Target, poly(A) polymerase from Lachnospiraceae (possibly a single domain): MKLKDNLKGNIEIMEFLEAVKRCRGDVLFQTTEGDSLNLKSQLSEYIFLASALTNDIIQRGEIIIENPADLDYIEKFVD

Starting binder, a 113-residue nanobody: DVQLVESGGGLVQPGGSLRLSCAASESIVDKYNMAWYRQGPGEQRELVAVIKTNGKAEYADSVKGRFTISRDNAKNMVYLLMSNLRPEDTAVYYCNRLERGPWGQGTQVTVSS

Folding the sequences together gives this model.
Amino acid sequence: MKLKDNLKGNIEIMEFLEAVKRCRGDVLFQTTEGDSLNLKSQLSEYIFLASALTNDIIQRGEIIIENPADLDYIEKFVD
Amino acid sequence: DVQLVESGGGLVQPGGSLRLSCAASESIVDKYNMAWYRQGPGEQRELVAVIKTNGKAEYADSVKGRFTISRDNAKNMVYLLMSNLRPEDTAVYYCNRLERGPWGQGTQVTVSS
């Protein structure tokens, strides 16, 4: 079972990405257009950060937590 | 250490219903993400339902629409209402804080035609 959550609207993005690094499993950002970014990848982290700074993509996608126990690291950033 | 005691399991026919209960030794069910797991014969323990601290629930696809997780903060209880049970739901069911604490003994659910 994977957990699916939405990011909160006003999060500190660098703090969130730091928390994702603490996760034991993968954390994916899935866009409404079907693209999926593994936020533990440095390249995908960069793409996510750039997209978040230039538009409101965060409000239009889902966070997928592949290891449910990792929710403890990131729960303050998700709904 | 927080202790979790599962109960409410039993033998039930396919299509039947059961309500599982999880009693916590401390007032914690609204402070942690609480979950139900199950382990069938020869299988790994799998997560079937989560109730988050914000009250939202998530379910495994295999049980979605049939199972409902809930909690009662005043009684320090977590529940799993299982409906339309199938033989593949046969397992020992466990309550846990998303794998943070020790596991209880679980409660056996057997769905047999």

The site combined the target's N-terminal stretch, M1 to D5, with an acidic helical surface from P68 to E75 and the nearby V78 and D79. Initially, the binder's L47, V50, A60 and L98 lay against the hydrophobic target residues M1, L3, P68 and L71, while its N33, K52, E58 and R100 made polar contacts. Numbering is sequential along each chain and follows no antibody scheme. All structures and outcomes here were computed rather than measured. Each step edited the template, meaning the best design so far, and was compared with it.

Step 1 made N33R in CDR1, with no effect on affinity expected. The asparagine had hydrogen-bonded to target E75, whereas arginine formed a salt bridge with target D5, and both lay against target L71. One polar contact apparently substituted for another, and the template stayed.

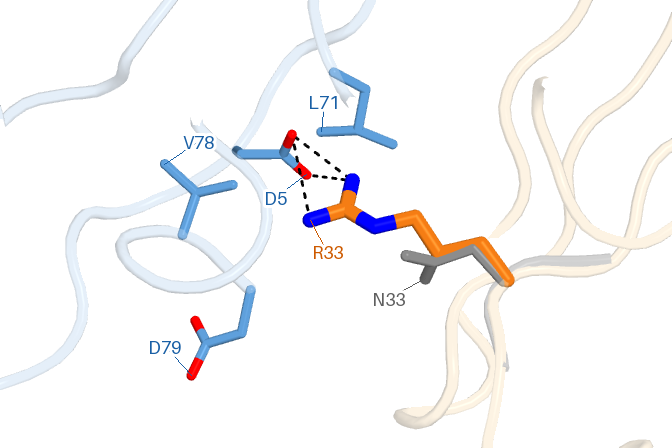
N33R with target D5, L71, V78 and D79, the old binder overlaid on the new pose (old side chain gray, new orange, target blue). Only one of the repeated predictions is pictured each time, with dashes for its possible hydrogen bonds; the discussion ignores those that don't recur across predictions.

In step 2, the CDR2 variant N54T was predicted to keep the template's binding strength. N54 had only grazed target D79, so probably had little to lose, though the variant's pose was uncertain. The edit was not kept.

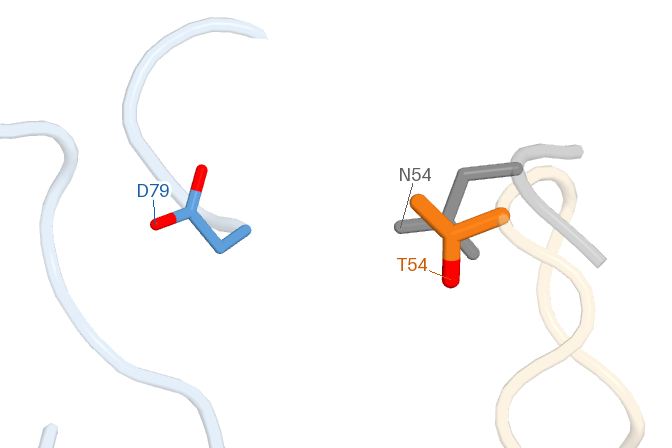
N54T with target D79.

Step 3 tried V50W in CDR2, and one would expect this variant to bind more weakly than the template. V50 had rested on target L3. No reliable pose emerged with tryptophan, which may have been too bulky for that space.

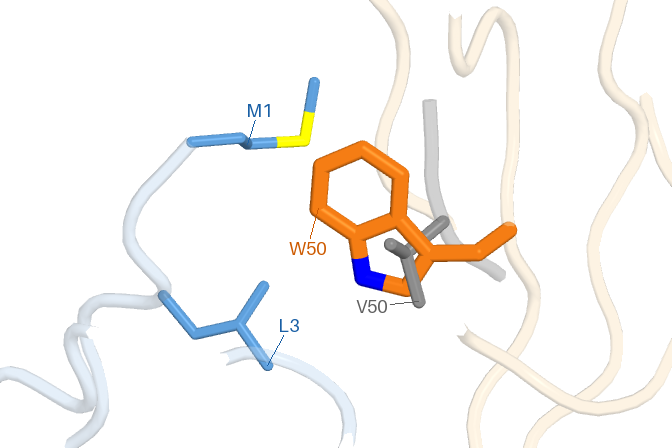
V50W with target M1 and L3.

Step 4 combined K52R+Y59F in CDR2, and predicted binding improved. Arginine retained the lysine's salt bridge to target D5 and its contact with target L71, while either ring at 59 only brushed target M1. Binder K56 gained a salt bridge to D5 and a hydrogen bond to the target's K4 backbone, as binder E58 let go of K4 and V50 of L3. More positive charge around D5 may have helped, but neither edit was tested alone. Both entered the template.

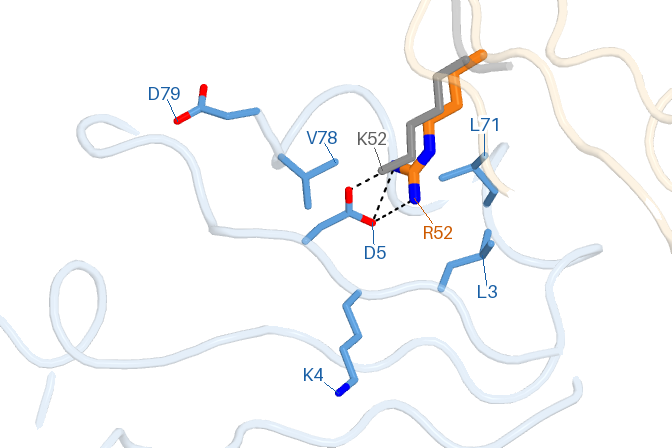
K52R with target L3, K4, D5, L71, V78 and D79.

Following L98V in CDR3, step 5, predicted affinity decreased. Leucine had lain across target P68 and L71, but the shorter valine scarcely reached P68. The lost hydrophobic contact probably outweighed the hydrogen bond that binder E58 regained to the target's K4 backbone.

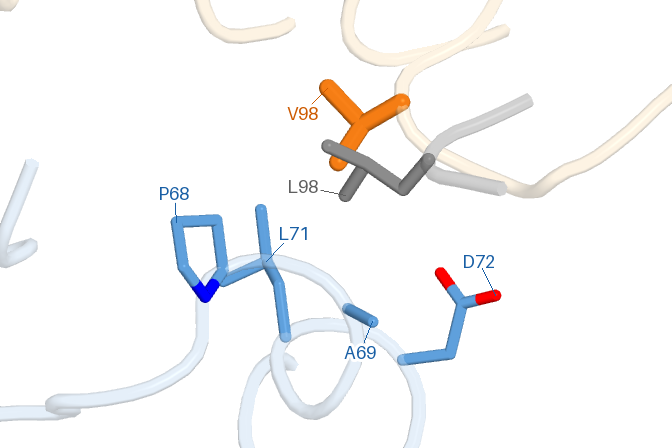
L98V with target P68, A69, L71 and D72.

Step 6 paired R52Q+E58V, and the expected effect on affinity was strongly detrimental. The pair removed the charge that binder R52 had offered target D5, and replaced the glutamate lying on target L3 with a short nonpolar side chain. The variant could not be placed reliably, and either edit could have been responsible.

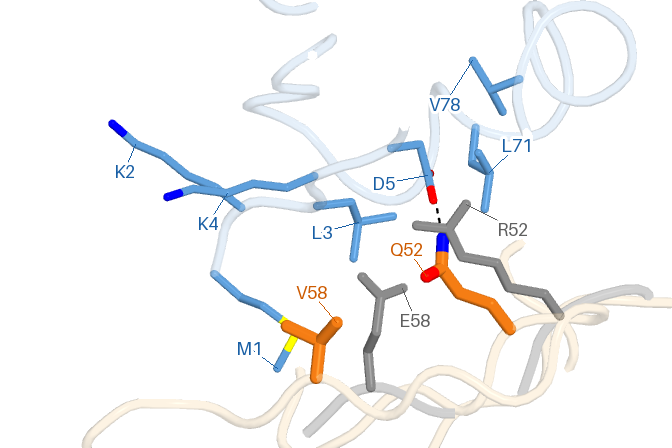
R52Q+E58V with target M1 through D5, L71 and V78.

In step 7, E58N+R100S left the modelled interaction about as strong as the template's. Asparagine lay on target L3 as glutamate had, while serine in CDR3 gave up the arginine's salt bridge to target D72. Either that bridge mattered little or the edits offset each other. Neither was kept.

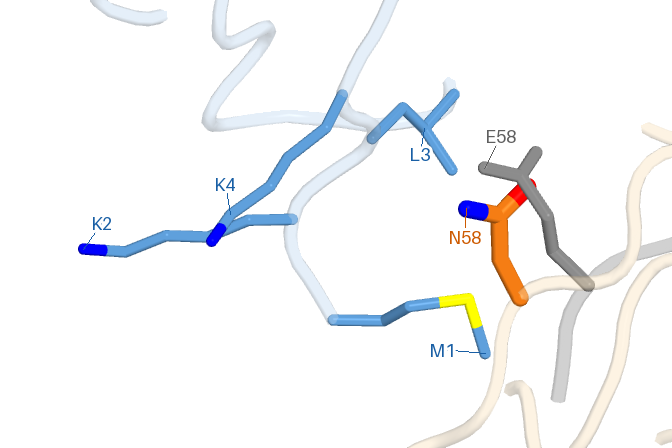
E58N with target M1, K2, L3 and K4.

Step 8 made L98F, which was expected to bind less tightly than the template. The ring may have fitted poorly where leucine had met target P68 and L71, but without a dependable pose the contacts could not show this.

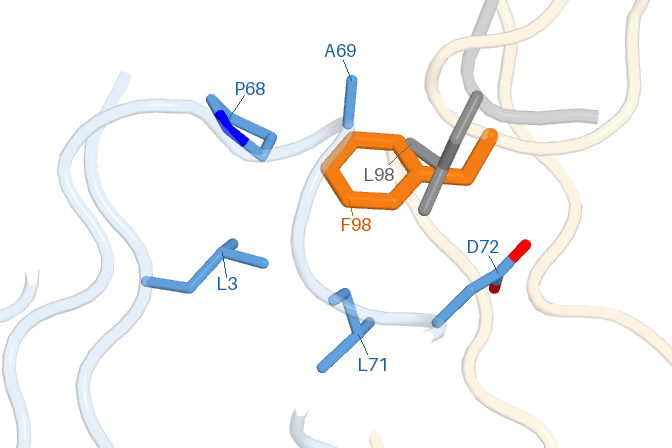
L98F with target L3, P68, A69, L71 and D72, the variant overlaid on the earlier design's pose.

Step 9 tried E58Q, and binding was predicted to improve. Glutamine stayed on target L3 and added hydrogen bonds to the target's K4 backbone and D5. An amide can donate hydrogen bonds where a carboxylate cannot, and it brings no negative charge near D5, which plausibly explained the gain. Binder A60 also settled against target M1. E58Q joined the template.

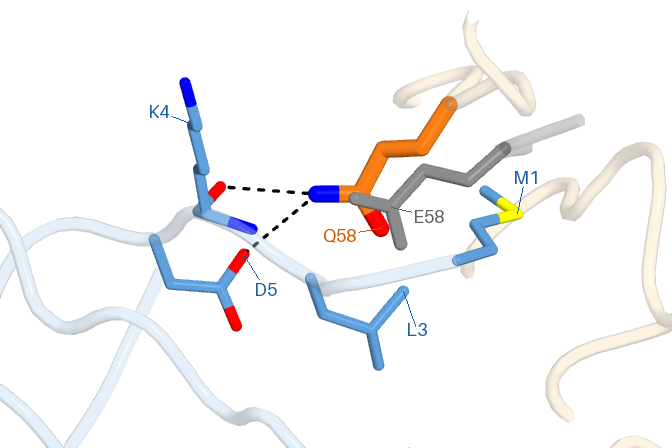
E58Q with target M1, L3, K4 and D5.

Step 10 returned to N33R, and predicted affinity was maintained relative to the new template. In place of the asparagine's hydrogen bond to target E75, arginine formed salt bridges with target D72 and E75 and lay against L71. Binder R52 also paired with E75, while A60 left target M1. The added charge pairs brought no evident benefit, and the edit was set aside.

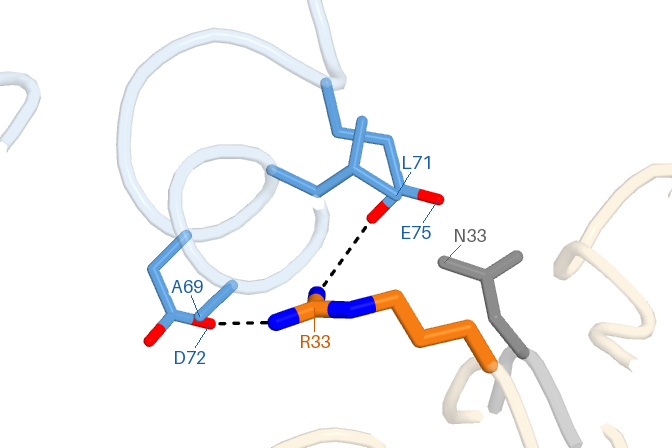
N33R with target A69, L71, D72 and E75.

For T53N+L98F, step 11, no effect on affinity was expected. Position 53 in CDR2 only skimmed target E75 before and after. Phenylalanine touched target L3, P68 and L71, where this template's leucine had rested on P68. The ring was thus tolerated here, unlike in step 8, perhaps owing to Q58 or N53. The template was unchanged.

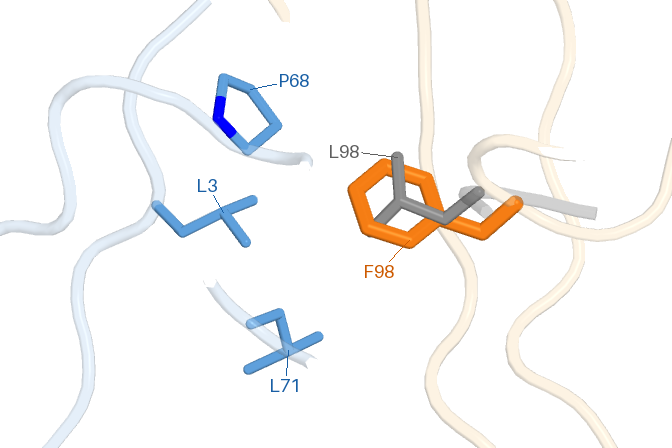
L98F with target L3, P68 and L71.

In step 12, T53H+Q58M was predicted to lose much of the template's strength. Methionine could not reproduce the glutamine's hydrogen bonds to target K4 and D5, and histidine added bulk near target E75. No trustworthy pose was found, and the two effects could not be separated.

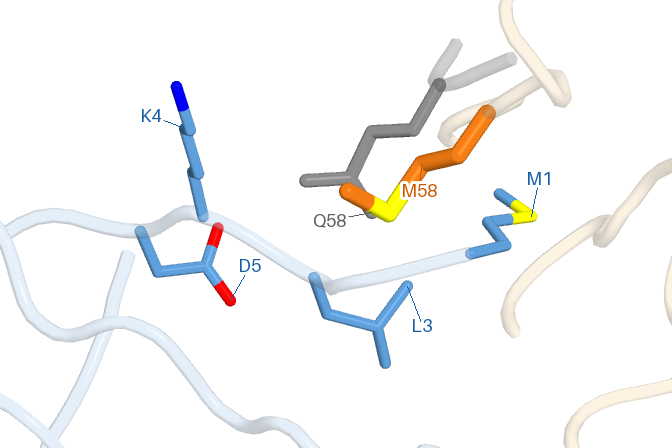
Q58M with target M1, L3, K4 and D5.

Step 13 combined Q58L+L98F, and one would expect far weaker binding than the template's. The pose was again unresolved. Leucine removed the amide that had bonded to target K4 and D5. Since F98 had been tolerated in step 11, suspicion fell mainly on position 58, although the ring beside target P68 may have contributed.

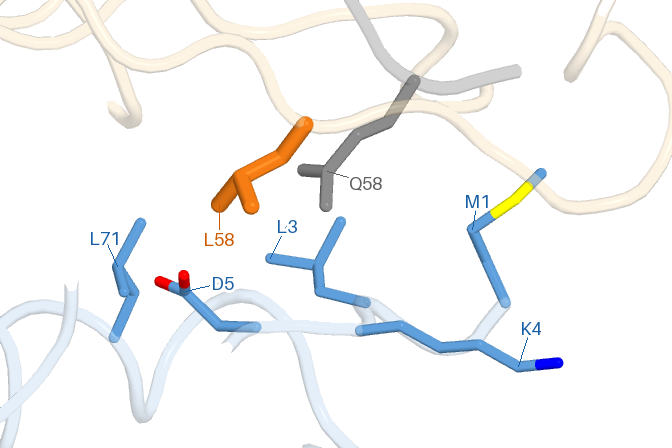
Q58L with target M1, L3, K4, D5 and L71.

With R100D in step 14, predicted binding was unchanged. Neither residue held a steady contact with the target in these models, which probably explained why reversing the charge mattered so little. Binder R52 gained a salt bridge to target E75, but the edit was not retained.

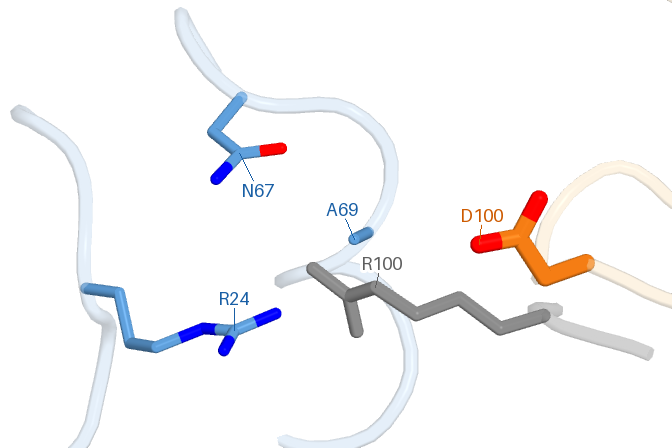
R100D with target R24, N67 and A69.

Following R52Y in step 15, predicted affinity increased greatly. Tyrosine replaced the salt bridge to target D5 with a hydrogen bond and lay against both D5 and L71. Binder N33 gained contact with L71 and a hydrogen bond to target D72, and the binder's T53 backbone bonded to target E75, although K56 lost its bond to the target's K4 backbone. A rigid ring with a polar tip seemed to suit this partly acidic, partly hydrophobic spot better than a flexible cation. R52Y entered the template.

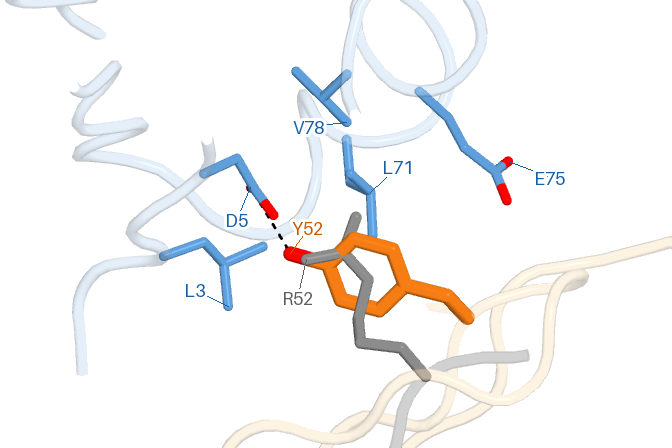
R52Y with target L3, D5, L71, E75 and V78.

Step 16 made E99Y in CDR3, with a strongly detrimental effect on affinity expected. The glutamate had made no lasting target contact. Tyrosine lay against target P68 and A69, but the binder's T53 backbone lost its hydrogen bond to target E75. The ring may have shifted the binder, though these contacts hardly accounted for so large a drop.

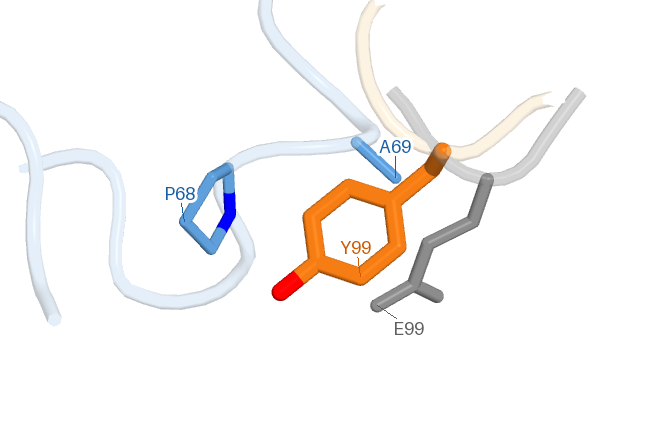
E99Y with target P68 and A69.

In step 17, N33R was predicted to weaken the interaction sharply against the template. Arginine stayed on target L71 but traded the asparagine's hydrogen bonds to target D72 and E75 for a salt bridge to D5. Binder Y52 lost L71, and binder T53 lost its bonds to E75. An edit that had been neutral alongside K52 or R52 apparently disrupted the arrangement around Y52.

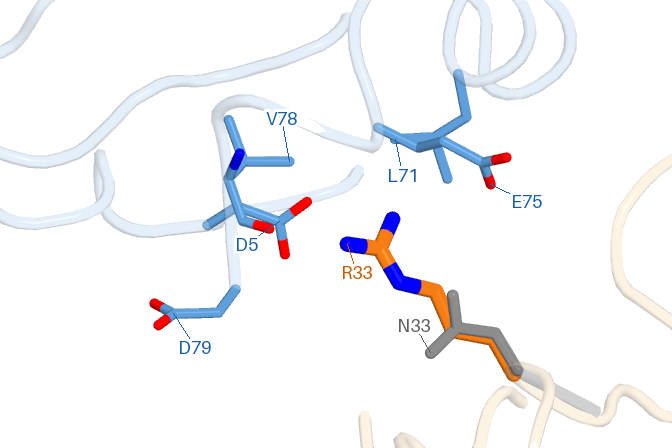
N33R with target D5, L71, E75, V78 and D79, the old binder overlaid on the new pose.

The best design was that of step 15, carrying K52Y+E58Q+Y59F relative to the start: DVQLVESGGGLVQPGGSLRLSCAASESIVDKYNMAWYRQGPGEQRELVAVIYTNGKAQFADSVKGRFTISRDNAKNMVYLLMSNLRPEDTAVYYCNRLERGPWGQGTQVTVSS

It was predicted to bind far better than the starting nanobody, with moderate confidence in the modelled interface.

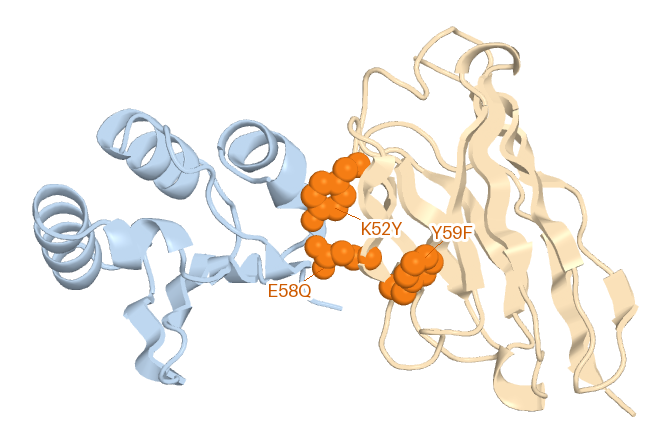
The final complex, target pale blue and binder pale orange, with side chains that differ from the start as orange spheres.

Overall, the predictions favored a binder that hydrogen-bonded to the target's acidic residues while covering the hydrophobic ones between them. The clearest preferences were tyrosine at binder 52, spanning target D5 and L71, and glutamine at 58, lying on L3 and bonding to K4 and D5. Alongside Y52, the small polar N33 and T53 engaged target D72 and E75, and K56 supplied a positive charge for D5. Binder L47 and A60 covered target M1, and the mid-sized L98 met L71. Binder R100 paired with D72 in the final model, but that contact came and went and appeared dispensable in earlier templates.

The predictions disfavored tryptophan at binder 50, valine at 98, tyrosine at 99 and, once Y52 was present, arginine at 33. Phenylalanine at 98 was neutral at best. Every variant with a nonpolar residue at 58 fared much worse, although each carried a second edit. Despite the site's acidity, additional salt bridges alone were no guide to better predicted binding.